A binder for this site on the bacterial transcription regulator PadR N-terminal domain-containing protein faced a problem of mixed chemistry. The target's helices displayed leucines and aromatic rings beside charged side chains, and covering the former risked stripping water from the latter.

The target sequence was: MKIENTKAQMRKGVLEYCILSILKDGEAYTSDILKTLKDAKMLVVEGTIYPLLTRLKNAGLLSYRWEESSSGPPRKYYELTETGRLFLKELNSTWSDLQKAVNIVTTTTPKK

The starting binder, a nanobody, was: QVQLVESGGGLVQPGGSLRLSCAASGFILSDYLTTWVRQAPGKGPEWIATISSDGETLYDDSTKGRFTISRDNAKNTLYLQMTSLKPEDTALYYCAKLGLFLSLRDENDDHYRGPGTQVTVSS

Computed backbone of the complex, before any changes:
């Protein structure tokens, strides 16, 4: 397996976690998801985000609906499913365990 | 390596029952959130049921009350018990593992599904 493929899988998993976390408090447009990621300095473009949203929808973790607008075209809202909320809980636990392990390894320095 | 192998599908008359099995190897089922999904020809995948690592279950409204997801941890096997089957339930049924992205040492920590087992409900 090429190293680039491994890097792509790692980034995809972290982006999936971020997307699910953004949606935990309510529905969001794709543009809101992208804005939140950009504000956090994660370089994500529309060509990357749409395949991830489709993958998450097909896995049953999120769904979408069209929202009618009085002043413009209908927009697609994404929201977590109940399965998505359960999965996010497991990801939160996994992320916490990883953070603890990394902190132990990277902050265990010799004295002085 | 991760493997999921479904079985128990077949031809059944309307009103009948089937139990599908999903044997897992290469990972511990109860460490992951796992699901049953179905796909009829020409249609997109339709989520049916989920069981969490702690055993919490969720069901799609269209099959709730007729289908039951369960897990046997000793056999590392996921089940879908189907009753009161209808022609609309005809589909390829497969199980899936929802991957935890943080396993850098495990190529199987992505999402994974089995090849599925066919269920046909017809008189």
């Amino acid at each position: 397996m090429k190293i680039e493929n491994t890097k792509a899988q790692m980034r995809k998993g972290v982006l999936e976690y971020c997307i699910l976390s953004i949606l935990k408090d309510g529905e969001a447009y794709t543009s809101d998801i992208l804005k939140t990621l950009k504000d956090a300095k994660m370089l994500v473009v529309e060509g990357t985000i749409y395949p991830l949203l489709t993958r998450l929808k097909n896995a049953g973790l999120l769904s979408y609906r069209w929202e009618e607008s009085s002043s413009g075209p209908p927009r697609k809202y994404y929201e977590l499913t109940e399965t998505g909320r359960l999965f996010l809980k497991e990801l939160n636990s996994t992320w916490s365990d990883l953070q603890k392990a990394v902190n132990i390894v990277t902050t265990t320095t010799p004295k002085k | 390596q991760v493997q999921l192998v479904e079985s128990g599908g077949g031809l059944v008359q309307p009103g009948g029952s089937l139990r599908l099995s999903c044997a897992a190897s290469g990972f511990i089922l109860s460490d992951y959130l796992t699901t049953w999904v179905r796909q009829a020809p020409g249609k997109g995948p339709e989520w049916i049921a989920t069981i969490s690592s702690d055993g919490e279950t969720l069901y799609d409204d269209s099959t709730k009350g007729r289908f039951t997801i369960s897990r046997d941890n000793a056999k590392n096997t996921l089940y879908l018990q189907m009753t009161s089957l209808k022609p609309e339930d005809t589909a390829l049924y497969y199980c899936a593992k929802l991957g935890l992205f943080l396993s850098l040492r495990d190529e199987n920590d992505d999402h994974y599904r089995g090849p599925g087992t066919q269920v046909t409900v017809s008189s």

All structures and binding outcomes here were predicted by a computational model, not measured in an experiment. Residues are numbered sequentially along each chain, without an antibody numbering scheme. All substitutions were in the binder, whose three recognition loops are called CDR1, CDR2 and CDR3.

## Round 1: L58Q, L100F, E107W, H111E

In the starting binder, L58 lay against target E82 and L86, and L100 against target F87, E90 and L91. H111 hydrogen-bonded to target E16 and touched R55 and F87, while E107 had no steady partner. With all four replaced, the design ranked far worse than the start. It had no reliable bound position, so the loss could not be traced to particular contacts.

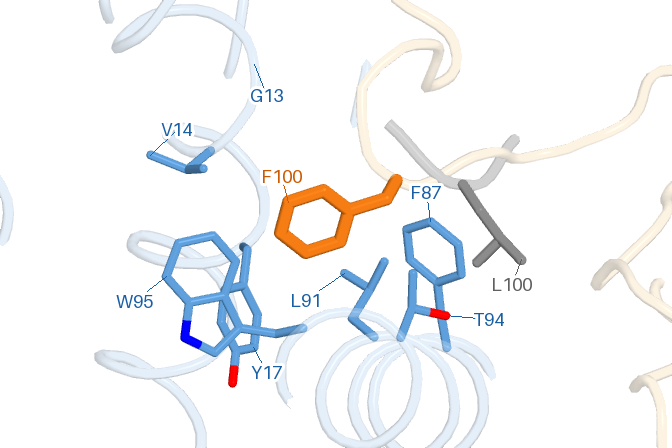
L100F is shown near target F87, L91 and W95, with the old side chain gray, the new one orange and target residues blue. The close-ups each come from a single predicted structure, whose polar contacts are dashed; some don't hold up in repeat predictions, and the text doesn't count them.

## Round 2: Y32D, S53G, L104S

Binder S53 held target E90 through hydrogen bonds, including one involving backbone. Y32 only grazed that glutamate, and L104 made no lasting contact. The substitutions were predicted to weaken binding greatly, and no dependable pose emerged. Removing the serine hydroxyl while adding an acid near E90 may have been responsible.

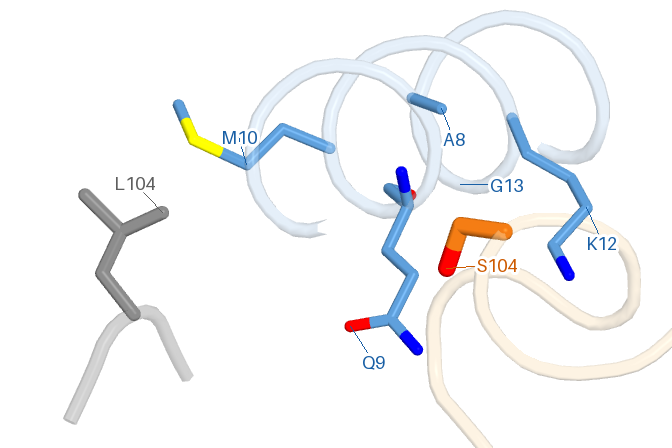
L104S is overlaid on the earlier pose beside target Q9, M10, K12 and G13.

## Round 3: L98Y, L102I, D110L

Within CDR3, L98 touched target F87, L102 touched target W95 and L98, and D110 formed salt bridges with target K12 and R55. The variant ranked higher and became the best design so far.

The binder shifted. Y98 hydrogen-bonded to the backbone of target A59 and packed against A59, L61, T83 and F87. L110 covered target R55, A59 and F87, while I102 only brushed target T94 and L98. Framework W47 gained contact with target A59 and G60, although binder T50 and H111 lost their hydrogen bonds. Broader packing around A59 probably outweighed the lost polar contacts, but no single substitution could be credited.

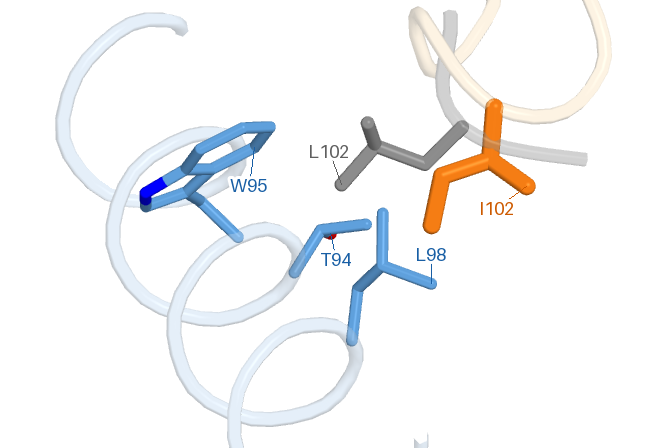
L102I is shown with target T94, W95 and L98.

## Round 4: L33K, L58N, L110R

Three binder leucines were exchanged: L33 on target L86, F87 and E90, L58 on target E82, and L110 on target R55, A59 and F87. Predicted binding was far weaker than for the round 3 design, and the complex was uncertain. Positive charges on largely nonpolar patches were a plausible cause, especially with R110 near target R55.

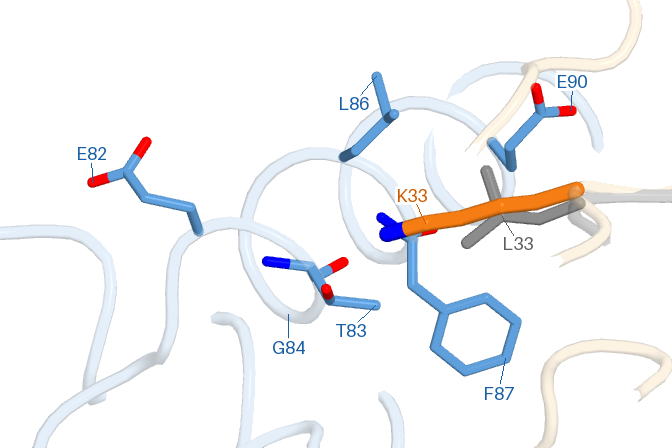
L33K is laid onto the earlier pose near target L86, F87 and E90.

## Round 5: L58S, Y98L, G99V, E107W

Binder L58 touched target E82, and Y98 spanned target A59, L61, T83 and F87. G99 and E107 lightly touched target F87 and R55, respectively. This variant ranked far lower and could not be placed with confidence. Returning to leucine removed the tyrosine's ring and hydroxyl, on which the shifted pose may have depended.

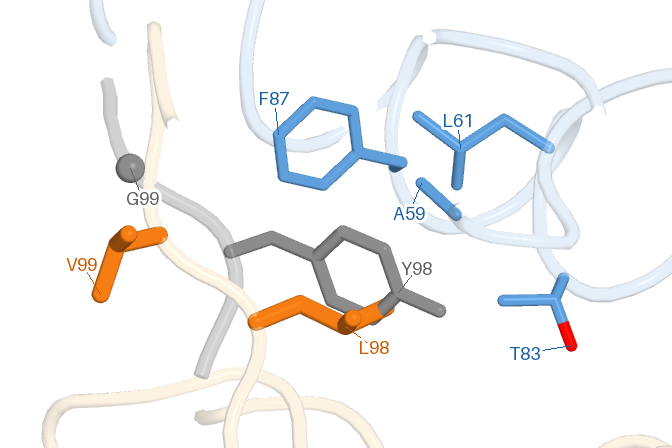
Y98L and G99V appear with target A59, L61, T83 and F87.

## Round 6: L33R, S53V, E56H, F101M

Binder L33 rested on target L86, F87 and E90, and S53 bonded to E90. E56 touched target L86 and paired with K89, while F101 met target G13. Replacing them was predicted to impair binding severely, leaving no clear pose. Three substitutions faced the same helix and probably disturbed its packing, hydrogen bonds and salt bridge together.

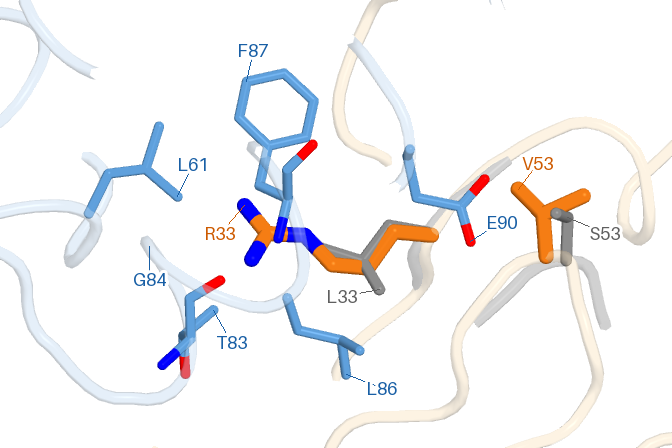
L33R and S53V are superimposed on the earlier pose beside target L86, F87 and E90.

## Round 7: S53N, G99W, L110M

Before substitution, S53 bonded to target E90, G99 skimmed target F87, and L110 covered target R55, A59 and F87. The new design ranked far worse, with its placement unresolved. Tryptophan may have needed more room than the glycine site offered, though either other change could have contributed.

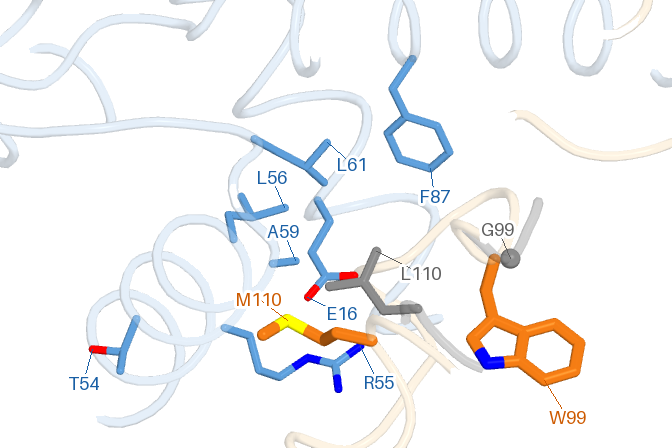
L110M and G99W are drawn on the earlier pose near target R55, A59 and F87.

## Round 8: L33Q, S52D, Y98L, G99E

Binder L33 and Y98 both packed against target F87, which G99 grazed, and S52 lay on target L86. Predicted binding became much weaker, and no trustworthy complex was obtained. Two new acids near hydrophobic residues, combined with loss of the tyrosine, probably suited this surface poorly.

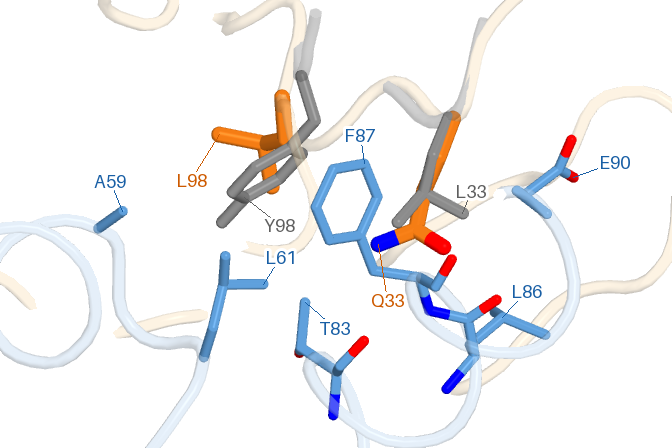
Y98L and L33Q are overlaid on the earlier pose with target A59, T83, L86 and F87.

## Round 9: I28T, S53T, G99P, L104E

Of these binder residues, only S53 was firmly engaged, with target E90. I28 had no steady contact, G99 brushed target F87, and L104 brushed target G13 and E16. The combination ranked far lower and lacked a reliable pose. Threonine's extra methyl might have disturbed the bonds to E90, or E104 might have repelled target E16.

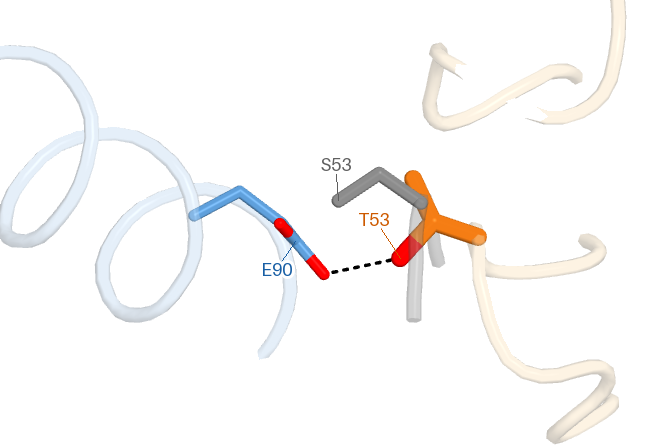
S53T is shown beside target E90.

## Round 10: L58A, G99P, L100R, R105Y

Binder L58 touched target E82, G99 grazed target F87, L100 now only skimmed target L91 and T94, and R105 had no regular partner. These substitutions were predicted to improve binding over the round 3 design, and all were carried forward.

A58 contacted target E82 and L86, P99 packed against target F87, R100 made a backbone hydrogen bond to target T94, and Y105 reached target Q9. Binder T50 regained its bond to target T83, while S52 lost its packing on target L86 and L110 its packing on F87. Proline may have steadied CDR3, but its presence in round 9 as well showed how much the accompanying changes mattered.

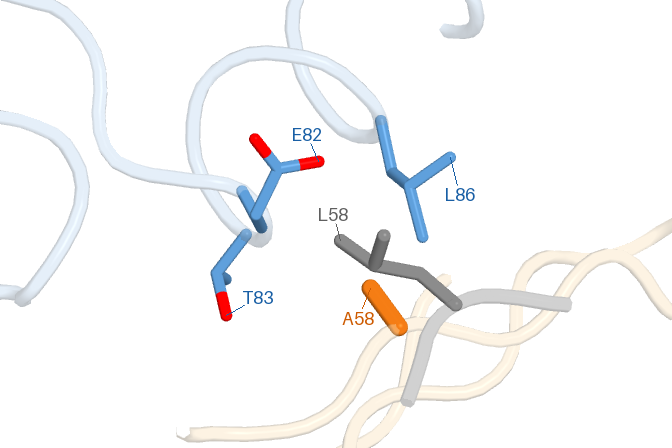
L58A appears with target E82, T83 and L86.

## Round 11: T57L, R100K, L104D

Binder T57 grazed target L86, R100 bonded to target T94, and L104 now lay against target M10, G13 and V14. The variant ranked about the same and was not kept. L57 remained peripheral, and K100 preserved the backbone bond, which apparently did not require arginine. D104 lost the leucine's packing, so the contacts did not explain the unchanged ranking.

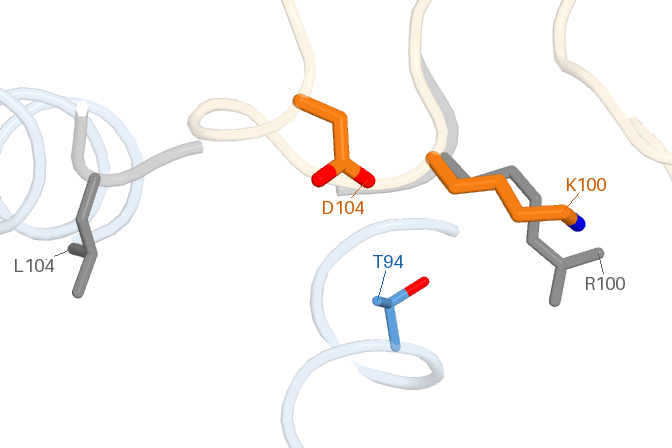
L104D and R100K are shown with target T94, with the old binder laid onto the new pose.

## Round 12: L104K, D109S, H111V

Binder L104 covered target M10, G13 and V14, D109 lightly touched target R55, and H111 rested on target A59. Predicted binding was stronger after the exchange, making this the best design so far.

K104 packed against target Q9 and M10 and made a backbone hydrogen bond to R55. S109 and V111 made only glancing contacts, while binder F101 gained target Y17. In this design I102 and Y105 also packed broadly against the target, suggesting that the three changes together helped CDR3 settle more closely.

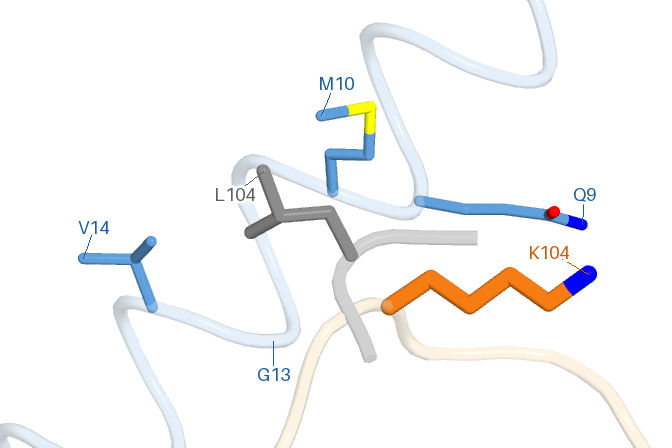
L104K is shown near target Q9, M10, G13 and V14.

## Round 13: L33V, I102H, Y105K

Binder L33 touched target L86 and F87, and I102 sat among target G13, E16, F87 and L91. Y105 lay against target K12, P51, L52 and R55, with a backbone-to-backbone bond to Q9. The variant ranked worse. V33 touched target F87 and E90 but left L86, and neither H102 nor K105 held a steady contact. Losing both CDR3 anchors was a likely cause, perhaps aided by repulsion between K105 and target K12 and R55.

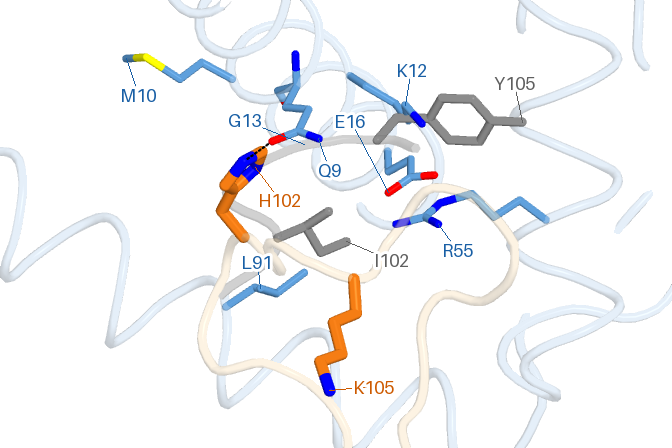
I102H and Y105K appear with target Q9, K12, E16, R55 and L91.

## Round 14: T50E, S53N, S103A, K104Q

Binder T50 and S53 hydrogen-bonded to target T83 and E90, respectively. S103 grazed target M10, and K104 engaged target Q9, M10 and R55. The substitutions were predicted to weaken binding sharply, and the pose became uncertain. Both CDR2 hydroxyls had given way to longer side chains, which may not have fitted so close to the helix.

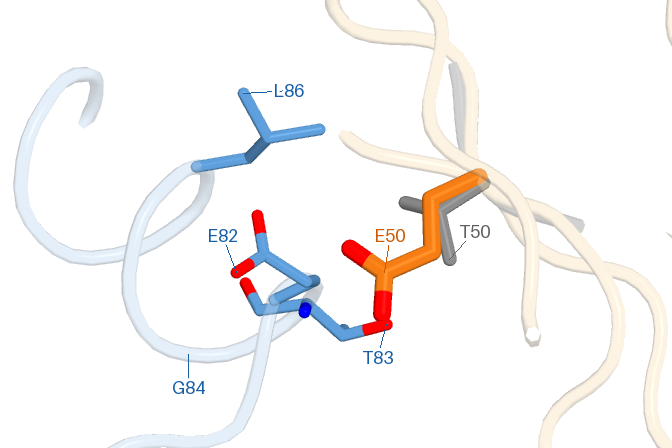
T50E is placed on the earlier pose near target E82, T83 and L86.

## Round 15: T35R, S52T, S103I

Binder T35, S52 and S103 made only faint contact with target T83, E90 and M10, respectively. With larger residues at all three positions, the design ranked far lower.

Yet R35 hydrogen-bonded to target T83 and T52 packed against target L86, while I103 stayed marginal. Binder Y98 lost its packing on T83, and W47 its packing on target N58. Arginine may have crowded the tyrosine, but the contacts did not account for so large a decline.

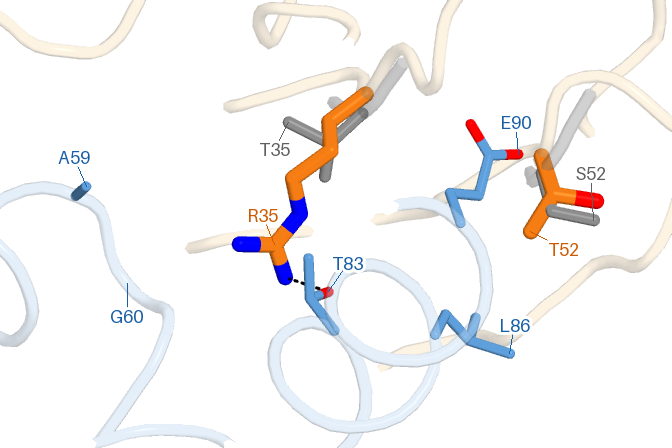
T35R and S52T are shown with target A59, T83, L86 and E90.

## Round 16: L33V, Y105I, L110D

Binder L33 lay on target L86 and F87, Y105 engaged target Q9, K12, P51, L52 and R55, and L110 covered target R55 and A59. Predicted binding was weaker after substitution.

V33 again traded target L86 for E90, I105 merely brushed target T6, and binder S53 lost its backbone bond to E90. D110 formed a salt bridge with target R55, which apparently could not compensate for these losses.

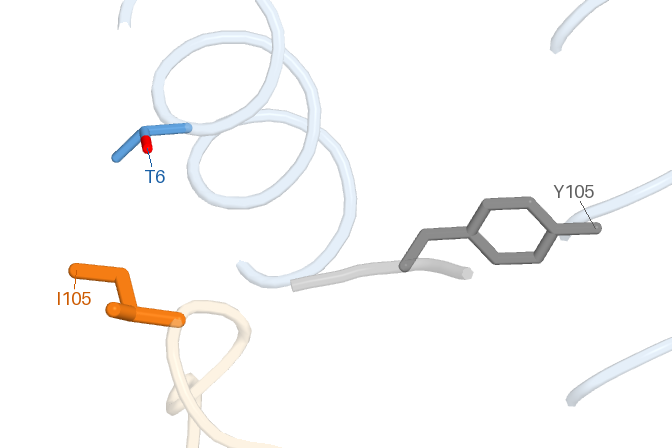
Y105I appears near target T6, with the old binder superimposed on the new pose.

## Round 17: K104R, D106T, L110G

Binder K104 contacted target Q9, M10 and R55, D106 skimmed target Q9 and R55, and L110 rested on target R55 and A59. The design ranked lower.

R104 hydrogen-bonded to target Q9 and formed a salt bridge with E16, but it also approached the positive charges of target K12 and R55. T106 and G110 had no steady partners. Repulsion and lost leucine packing probably outweighed the new bonds.

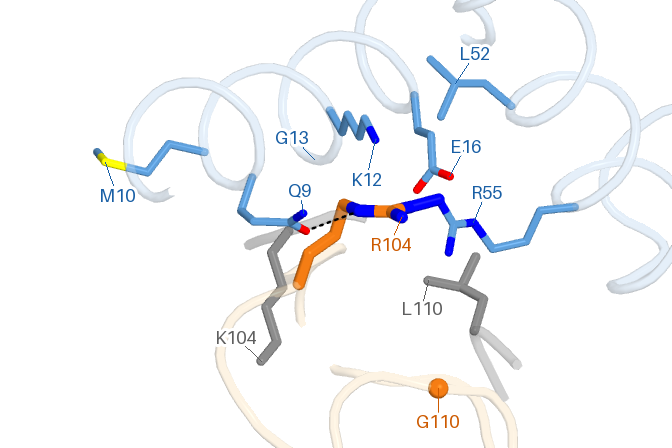
K104R and L110G are shown with target Q9, K12, E16 and R55.

## The resulting design

The round 12 design was the best overall and ranked far higher than the start. It carried L98Y, L102I and D110L from round 3, L58A, G99P, L100R and R105Y from round 10, and L104K, D109S and H111V from round 12.

Its sequence was: QVQLVESGGGLVQPGGSLRLSCAASGFILSDYLTTWVRQAPGKGPEWIATISSDGETAYDDSTKGRFTISRDNAKNTLYLQMTSLKPEDTALYYCAKYPRFISKYDENSLVYRGPGTQVTVSS

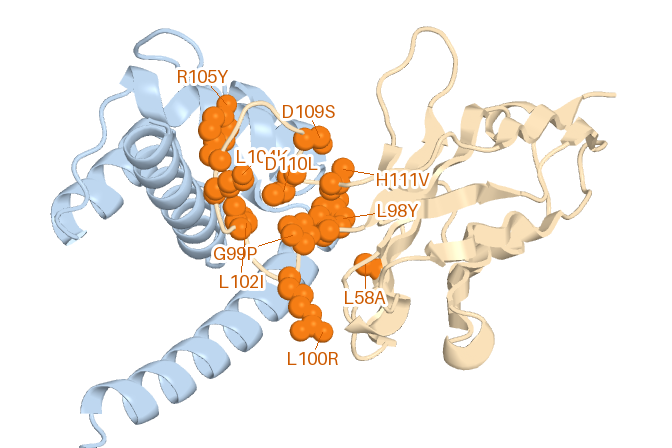
The whole final complex is shown with the target pale blue, the binder pale orange and side chains that differ from the start as orange spheres.

The predictions favored a binder that covered target L86, F87 and A59 with hydrophobic groups: leucine at binder positions 33 and 110, tryptophan at 47, proline at 99, and at 98 a tyrosine that could both pack and hydrogen-bond. Further along CDR3, they favored aromatic F101 against target Y17, L91 and W95, aliphatic I102 between target G13 and F87, and aromatic Y105 against target P51, L52 and R55. In CDR2, small hydroxyl side chains at 50 and 53 suited target T83 and E90, and E56 complemented target K89. Binder position 100 appeared to accept arginine or lysine, while lysine at 104 belonged to the best combination.

Combinations that ranked lower included those with a polar or charged residue at binder position 33, any tested replacement of S53, loss of either tyrosine at 98 or 105, or a bulky residue at 35 or 99. Because substitutions always came in groups, these individual preferences remained inferences. Overall, the predictions favored preserving close packing and existing hydrogen bonds over trading them for new salt bridges.